Nanobody substitutions at a strand and helix of hemerythrin

This site on hemerythrin from Pseudomonadota posed a mixed chemical problem: a binder had to pair with the backbone of a strand while accommodating both the charged side chains around it and a hydrophobic patch beside a helix. All structures and binding changes described here were computed from modelled interfaces, not measured.

Target sequence: MTEQVSADERVIDVRQIDPRQRHIVILQLFEHLPASGALQLIADHDPKPLRFQIESKYGGNCLWAYLEEGPDVWRVRLRNVPTREKSNG

Starting nanobody: QVQLVETGGGLVQAGGSLRLSCAASGRPLSDYNVAWFRQAPGTEREFVALITTDGRTEYADSVKGRFVISRDNDKNMAYLQMNSLKSEDTAIYYCGAVPPYLVFPLTKPEGYDYWGQGTQVTVSS

Structure prediction before any mutation:
């Protein structure tokens, strides 16, 4: 059983996005997150190609966490992690 | 981003009818789930009716059978036909819109990203 308690995170049903636009929409939503903000994705498969694209573009500035791992429903949290999160600032 | 403007409010006798309109600009309204909410003084916004991008409708129990939501995508409009009006229907009515891929309870105002300014409906006894 996956427990999810985040009330303020937007949840995106990837299945409702035109396949040709999915990565574009998701990346745009991620880029508009505030520092330490997060969003969740719901998909019908493990979104590995999206993960590779995000890790290539953002590296450690995006924390990818599986919240549900199939077989029929996959849920992933993407968190915007600023580069200087431990800075005395 | 879509802009919404409600019209059609006014003063009406109990038992009467009004049709509210929600005009959209900037984006096609067909890209959005659309809902009507209402707010009486001293209360929170209350769900009235919704219509999804694929045409599914839902209604609050208090208006079911009396109100009908619809849309005309060619005119970029949504409508709320209100029949058999009661004094308890007096409120400011708002239309709201949200892309269908955003997962929210659609009967809660937090589920909607775009709002009009509202239109006053007053039902006199």
């Amino acid at each position: 059983m996956t427990e999810q308690v985040s009330a303020d995170e937007r949840v995106i049903d990837v299945r409702q996005i035109d396949p040709r636009q999915r990565h574009i929409v998701i990346l745009q939503l991620f880029e508009h997150l505030p520092a330490s903000g997060a969003l969740q994705l719901i998909a019908d498969h493990d979104p590995k190609p999206l993960r590779f694209q995000i890790e290539s573009k953002y590296g450690g500035n995006c924390l990818w966490a599986y919240l549900e791992e199939g077989p029929d429903v996959w849920r992933v949290r993407l968190r915007n992690v600023p580069t200087r999160e431990k800075s005395n600032g | 981003q879509v802009q919404l403007v409600e019209t059609g409010g006014g003063l009406v006798q109990a038992g009467g009818s009004l049709r509210l309109s929600c005009a959209a600009s900037g984006r096609p309204l067909s890209d959005y789930n659309v809902a009507w909410f209402r707010q009486a003084p001293g209360t929170e916004r209350e769900f009235v009716a919704l219509i999804t991008t694929d045409g599914r409708t839902e209604y609050a129990d208090s208006v079911k059978g009396r109100f009908v939501i619809s849309r005309d995508n060619d005119k970029n409009m949504a409508y709320l036909q209100m029949n058999s009006l009661k004094s308890e229907d007096t409120a400011i009515y708002y239309c709201g819109a949200v892309p269908p891929y955003l997962v929210f309870p659609l009967t809660k105002p937090e589920g909607y990203d775009y709002w009009g300014q509202g239109t006053q409906v007053t039902v006199s006894s």

Numbering ran sequentially along each chain, without an antibody scheme. The starting nanobody engaged the target through its CDR3 loop, with Tyr101 and Val103 forming backbone hydrogen bonds to target Asp13 and Val11, respectively. Every substitution lay in this loop, and each mutant was compared with the parent sequence, meaning the best design up to that point.

1. The mutant changed tyrosine 101 to isoleucine and phenylalanine 104 to alanine. Tyr101 had packed against target Gln16, Ile17 and Val25, while Phe104 had no steady partner. The predicted effect was strongly negative, and no reliable pose emerged. Isoleucine may have covered the patch less well than a flat ring, although the alanine could also have contributed.

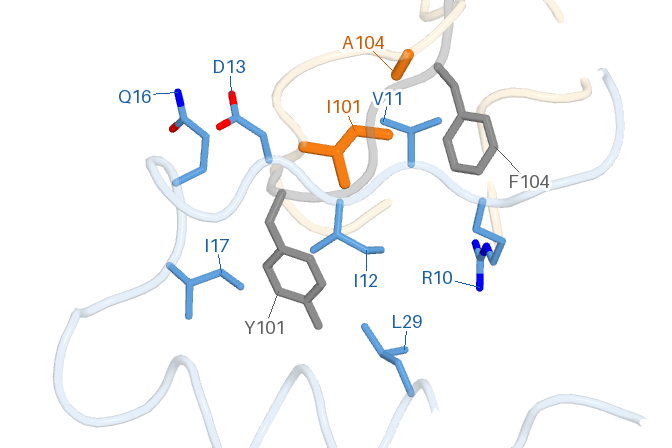
Tyrosine 101 to isoleucine and phenylalanine 104 to alanine, overlaid on the parent pose near target Val11, Asp13, Gln16 and Ile17, with old side chains gray, new ones orange and target residues blue. The close-ups each come from a single predicted structure, whose polar contacts are dashed; a bond that most other predictions lack is treated as absent in the text.

2. Leucine 102 to aspartate was paired with aspartate 113 to tryptophan. Both old residues met target Arg10, the leucine by packing and the aspartate through a salt bridge. This mutant badly underperformed in silico and could not be placed with confidence. A carboxylate at 102 apparently did not make up for removing both the hydrophobic side chain and the original ion pair.

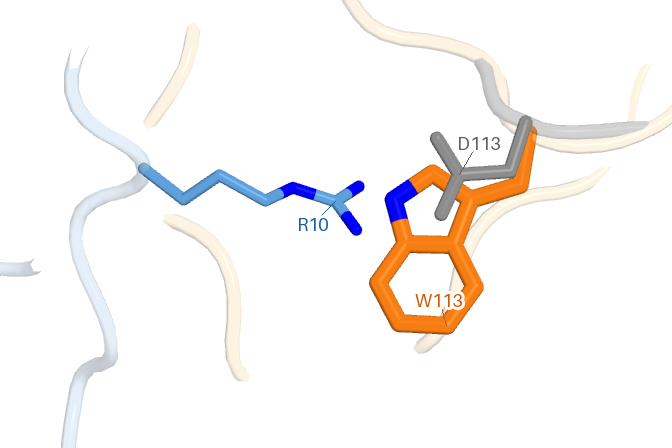
Aspartate 113 to tryptophan, overlaid on the parent pose beside target Arg10.

3. Tyrosine 101 to phenylalanine accompanied leucine 102 to phenylalanine, altering the residues that lay against the target's Gln16, Ile17 and Val25 and its Arg10, respectively. The modelled interaction got stronger, and this became the parent sequence. Both rings kept the earlier contacts and also reached target Ile12, suggesting fuller burial of hydrophobic surface.

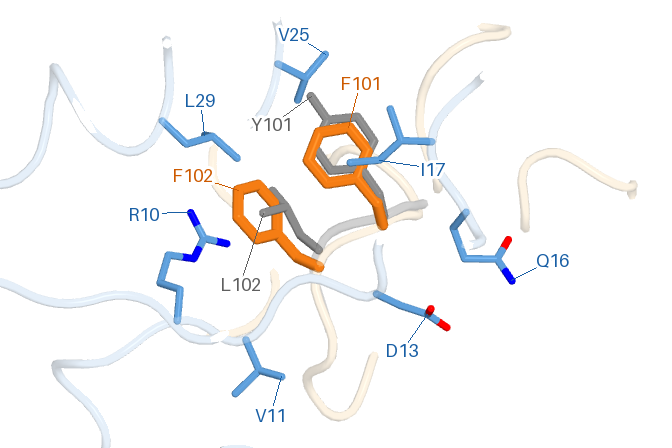
Tyrosine 101 to phenylalanine and leucine 102 to phenylalanine, with target Arg10, Gln16, Ile17 and Val25.

4. Next came phenylalanine 101 to arginine and phenylalanine 102 to leucine. The two rings had shared target Ile12, with Phe101 also covering Gln16, Ile17 and Val25, and Phe102 touching Arg10. The pair was predicted to be severely damaging, leaving no dependable pose. Leucine had served in the starting design, so a charge on the hydrophobic patch was the likelier cause.

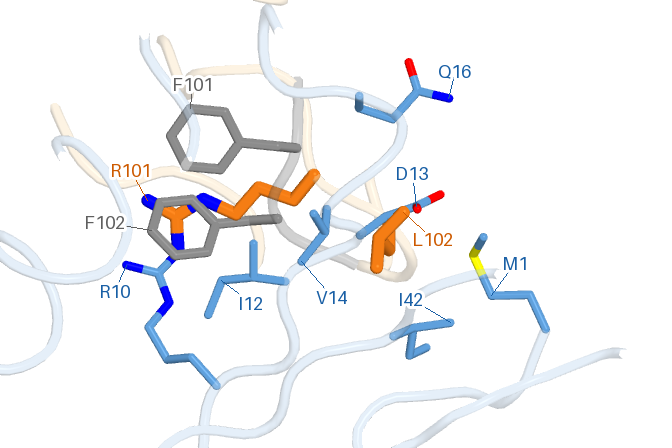
Phenylalanine 101 to arginine and phenylalanine 102 to leucine, overlaid on the parent pose near target Arg10, Ile12, Asp13 and Gln16.

5. This mutant carried proline 100 to asparagine and proline 105 to histidine. Pro100 had grazed target Gln16, and Pro105 had no consistent contact. The modelled interaction became much weaker. Asn100 only brushed Gln16, and His105 only brushed target Ala7. Binder Phe104 gained target Val11 and Arg75, while Phe101 lost Gln16. The prolines may have mattered by holding the loop in shape.

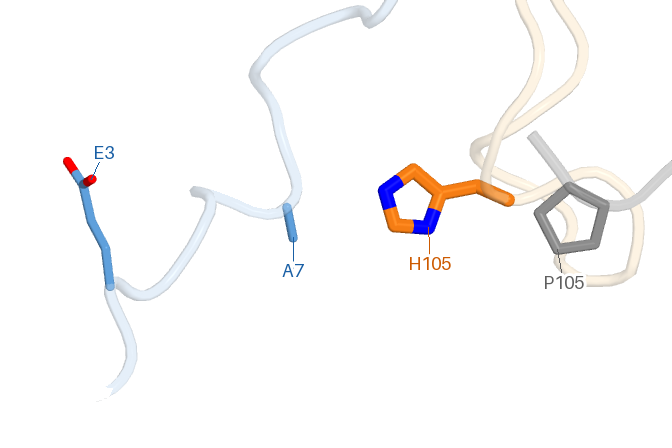
Proline 105 to histidine, with target Glu3 and Ala7.

6. Phenylalanine 104 to glycine was combined with aspartate 113 to threonine. In this parent, Phe104 rested on target Gln4 and Asp113 paired with Arg10. The mutant underperformed in silico. Gly104 made no lasting contact, and Thr113 offered Arg10 a hydrogen bond in place of the salt bridge. Either the lost packing or the lost charge could explain the decline.

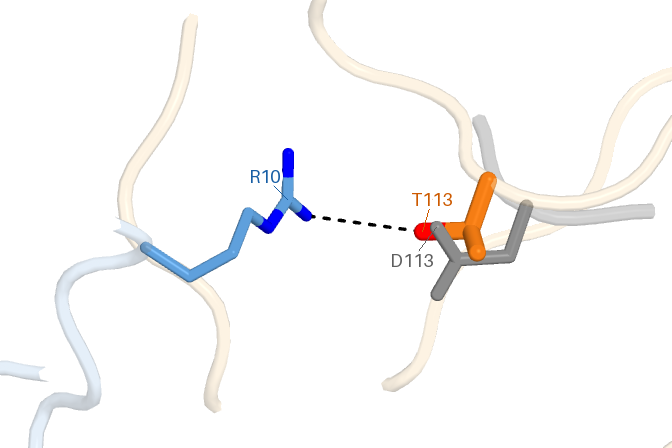
Aspartate 113 to threonine, with target Arg10.

7. The same contacts with target Gln4 and Arg10 were involved in phenylalanine 104 to methionine and aspartate 113 to valine. The predicted effect was sharply negative, with no trustworthy pose. Unlike threonine, valine had no side-chain group to hydrogen bond with arginine, which might explain the steeper fall, though methionine was not tested alone.

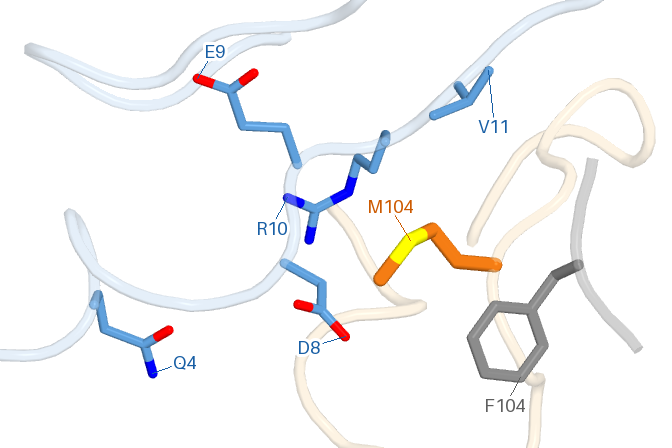
Phenylalanine 104 to methionine, with target Gln4, Arg10 and Val11.

8. Valine 98 to isoleucine came with proline 105 to leucine. Val98 had only skimmed target Arg10, and Pro105 lacked a stable partner. The mutant fell far behind in silico, and its placement was uncertain. Direct contacts did not explain this, but a second loss involving Pro105 was consistent with a role in loop shape.

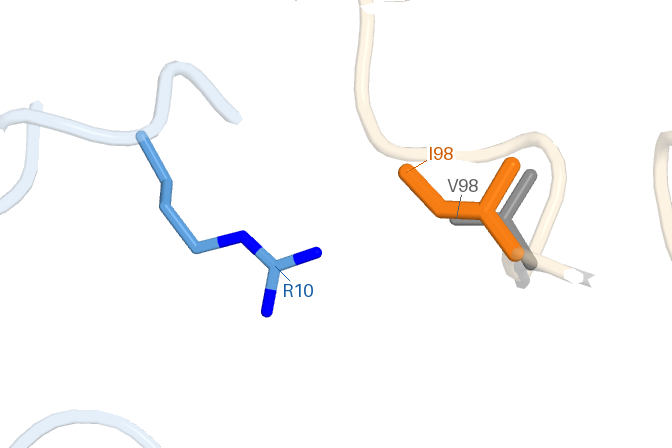
Valine 98 to isoleucine, with target Arg10.

9. Phenylalanine 102 to valine and phenylalanine 104 to glutamine replaced one ring lying on target Arg10 and Ile12 and another on Gln4. The combination was predicted to be advantageous and was carried forward. The pose shifted, with Val102 keeping both partners and Gln104 packing on target Val11 and bonding to its backbone. Binder Pro105 now packed on target Arg10, Glu110 made a backbone hydrogen bond to it, and Lys108 formed a salt bridge with target Asp8, although Val103 lost Asp13. Shedding bulk may have let the loop settle along the strand.

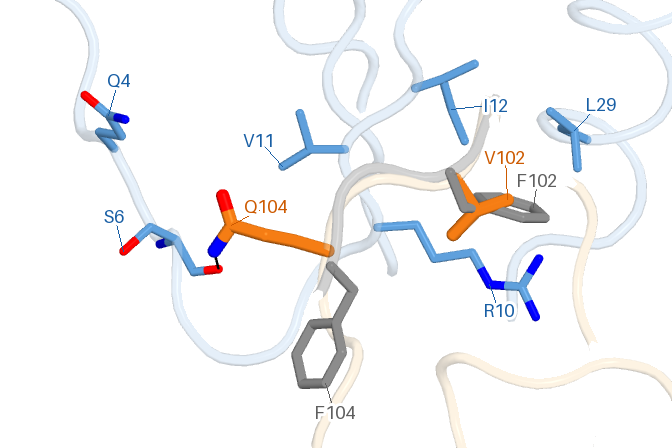
Phenylalanine 102 to valine and phenylalanine 104 to glutamine, with target Gln4, Arg10, Val11 and Ile12.

10. The mutant introduced phenylalanine 101 to tryptophan and glycine 111 to asparagine. Phe101 had covered target Gln16, Ile17 and Val25, while Gly111 just touched Arg10. The modelled interaction weakened greatly, and no convincing pose was found. The indole may have been too large, or the loop may have needed glycine's backbone freedom.

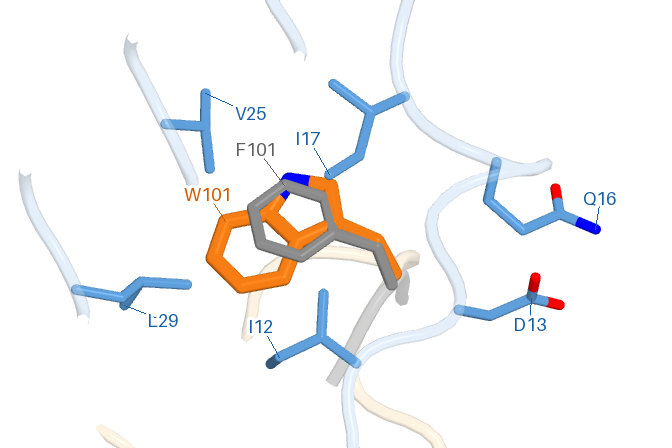
Phenylalanine 101 to tryptophan, with target Ile12, Gln16, Ile17 and Val25.

11. Valine 103 to isoleucine was tried with tyrosine 112 to tryptophan. Val103 had packed on target Val11 and bonded to its backbone, and Tyr112 had made glancing contact with Arg10. The pair was predicted to be tolerated, with no clear gain, so the parent sequence stayed. Ile103 kept the Val11 contacts and added target Asp13, while Trp112 remained peripheral. Both substitutions preserved side-chain character, probably sparing the strand pairing.

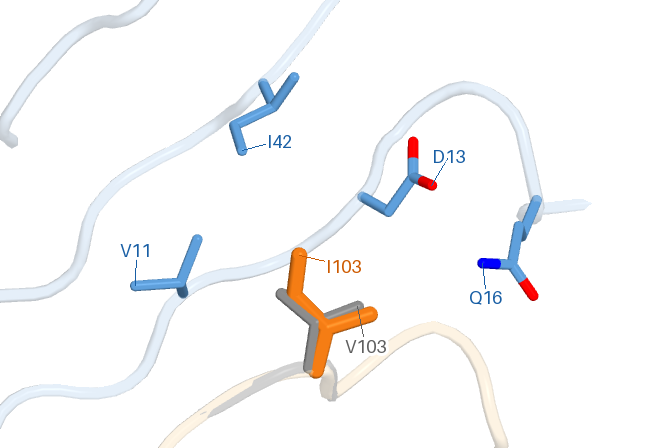
Valine 103 to isoleucine, with target Val11 and Asp13.

12. Glutamine 104 to leucine and aspartate 113 to methionine altered the residues holding target Val11 and Arg10, respectively. These were predicted to be highly damaging, and the complex had no reliable arrangement. Methionine could not form the salt bridge, a plausible cause, but leucine may have shared responsibility.

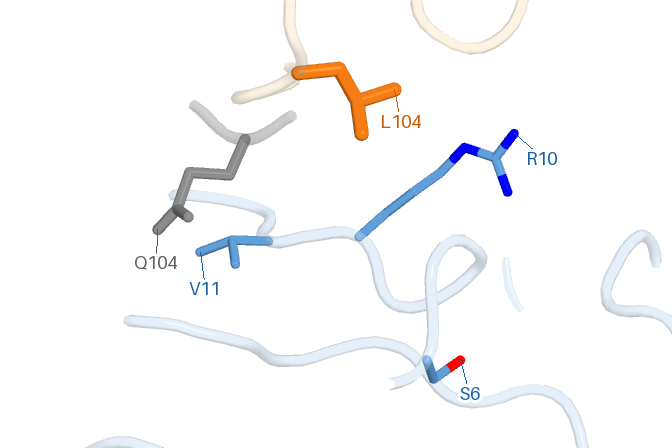
Glutamine 104 to leucine, with target Ser6, Arg10 and Val11.

13. Phenylalanine 101 to tyrosine was joined by glutamate 110 to tyrosine. Phe101 had sat on target Gln16, Ile17 and Val25, and Glu110 had made a backbone hydrogen bond to Arg10. The mutant outperformed the parent sequence in silico and replaced it. Tyr101 added target Ile12. Tyr110 kept the hydrogen bond and packed on target Asp8, Glu9 and Arg10, while binder Lys108 lost its salt bridge. Broader packing and the removal of a negative charge near two acidic residues probably both helped.

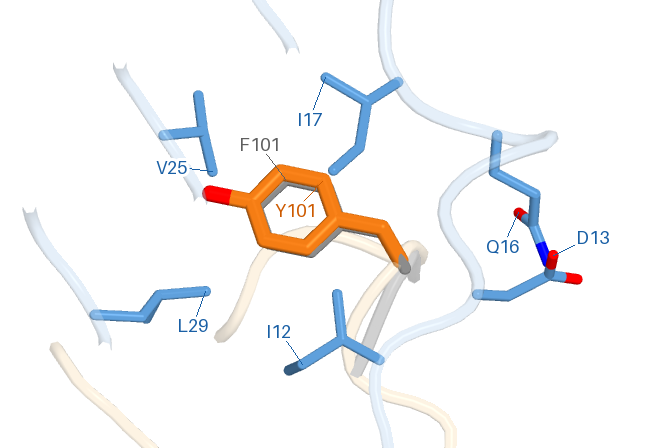
Phenylalanine 101 to tyrosine, with target Ile12, Asp13, Gln16, Ile17 and Val25.

14. Glutamine 104 to leucine was now paired with glycine 111 to arginine. Gln104 had packed and hydrogen bonded at target Val11, and Gly111 had lightly touched Arg10. The predicted effect was heavily negative, without a credible pose. Arg111 may have repelled Arg10 or strained the loop, but leucine at 104 had also appeared in an earlier large loss.

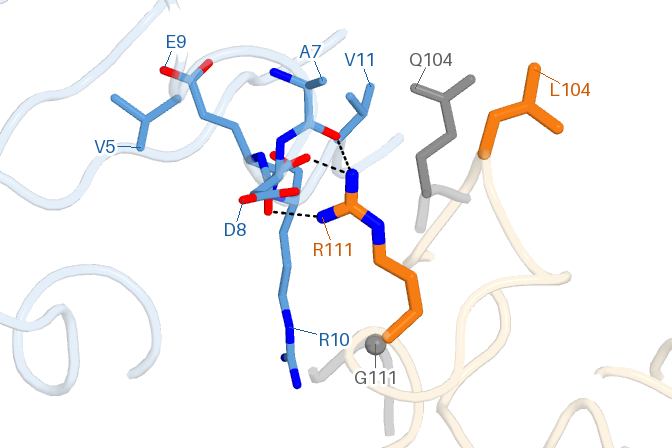
Glycine 111 to arginine and glutamine 104 to leucine, with target Asp8, Glu9, Arg10 and Val11.

15. Tyrosine 101 to phenylalanine was combined with valine 102 to phenylalanine. Tyr101 had covered target Ile12, Gln16, Ile17 and Val25, and Val102 had met Arg10 and Ile12. The modelled interaction got far weaker. Both rings reached target Leu29 and binder Val103 regained Asp13, but the pose moved, separating Gln104 from target Val11 and Pro105 from Arg10. The same two rings had helped in mutant 3, so their bulk seemed to conflict specifically with the newer pose.

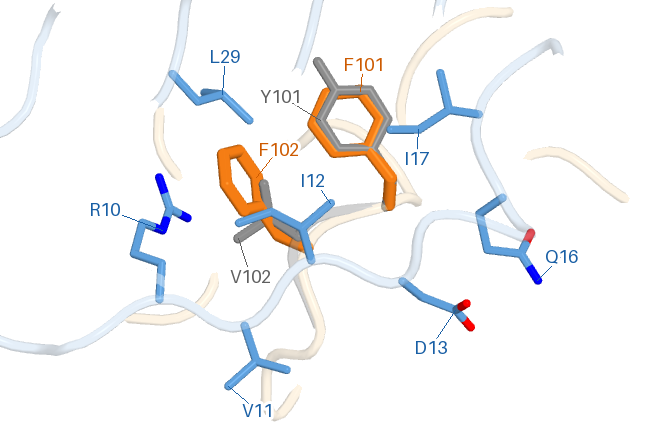
Tyrosine 101 to phenylalanine and valine 102 to phenylalanine, with target Arg10, Ile12, Ile17 and Leu29.

16. Tyrosine 101 to phenylalanine was tested with glutamine 104 to phenylalanine, at the residues covering the target's hydrophobic patch and its Val11. The predicted effect was roughly neutral, and the parent sequence was retained. Phe101 lost target Ile12, Phe104 kept both Val11 contacts, and the backbone hydrogen bond to target Arg10 passed from binder Tyr110 to Gly111. Neither the tyrosine hydroxyl nor the glutamine amide appeared essential, which pointed to Phe102 as the problem in mutant 15.

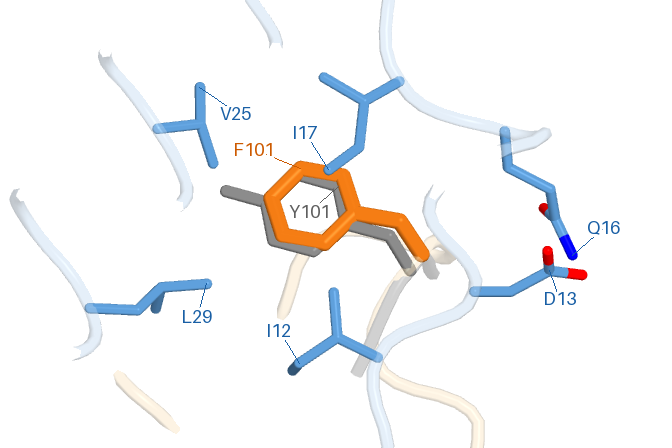
Tyrosine 101 to phenylalanine, with target Ile12, Gln16, Ile17 and Val25.

Mutant 13 was the best overall, with a confidently modelled interface, and it far outperformed the starting nanobody in silico. Its net substitutions were leucine 102 to valine, phenylalanine 104 to glutamine and glutamate 110 to tyrosine.

Final nanobody: QVQLVETGGGLVQAGGSLRLSCAASGRPLSDYNVAWFRQAPGTEREFVALITTDGRTEYADSVKGRFVISRDNDKNMAYLQMNSLKSEDTAIYYCGAVPPYVVQPLTKPYGYDYWGQGTQVTVSS

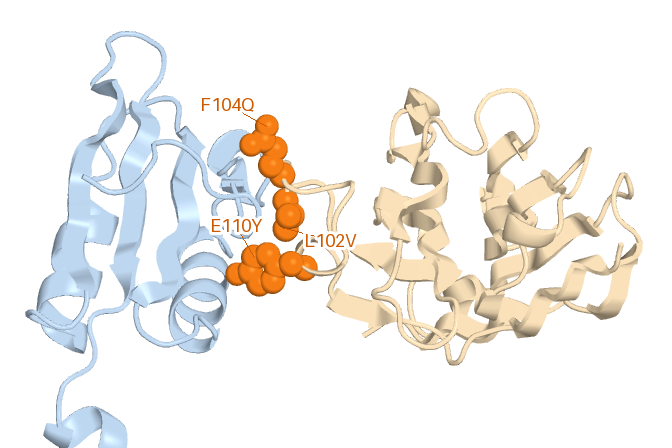
The whole final complex, with the target pale blue, the binder pale orange and side chains that differ from the start as orange spheres.

For this target, the predictions favored a CDR3 that bonded to the strand backbone, through binder position 101 at target Asp13 and positions 103 and 104 at Val11. They favored tyrosine or phenylalanine at 101 over target Ile12, Gln16, Ile17 and Val25, a compact valine at 102, valine or isoleucine at 103, and glutamine or phenylalanine at 104. Target Arg10 was best surrounded by binder Val102, Pro105, the negative charge of Asp113, and Tyr110, which also covered target Asp8 and Glu9.

The predictions disfavored mutants that lost Asp113, Gly111 or the prolines at 100 and 105, as well as those with isoleucine, arginine or tryptophan at 101, aspartate at 102, or alanine, glycine, methionine or leucine at 104. Because substitutions came in pairs, these individual cautions remained inferences. Extra bulk at 102 was also disfavored once the loop lay along the strand, where added hydrophobic contact came at the expense of backbone pairing.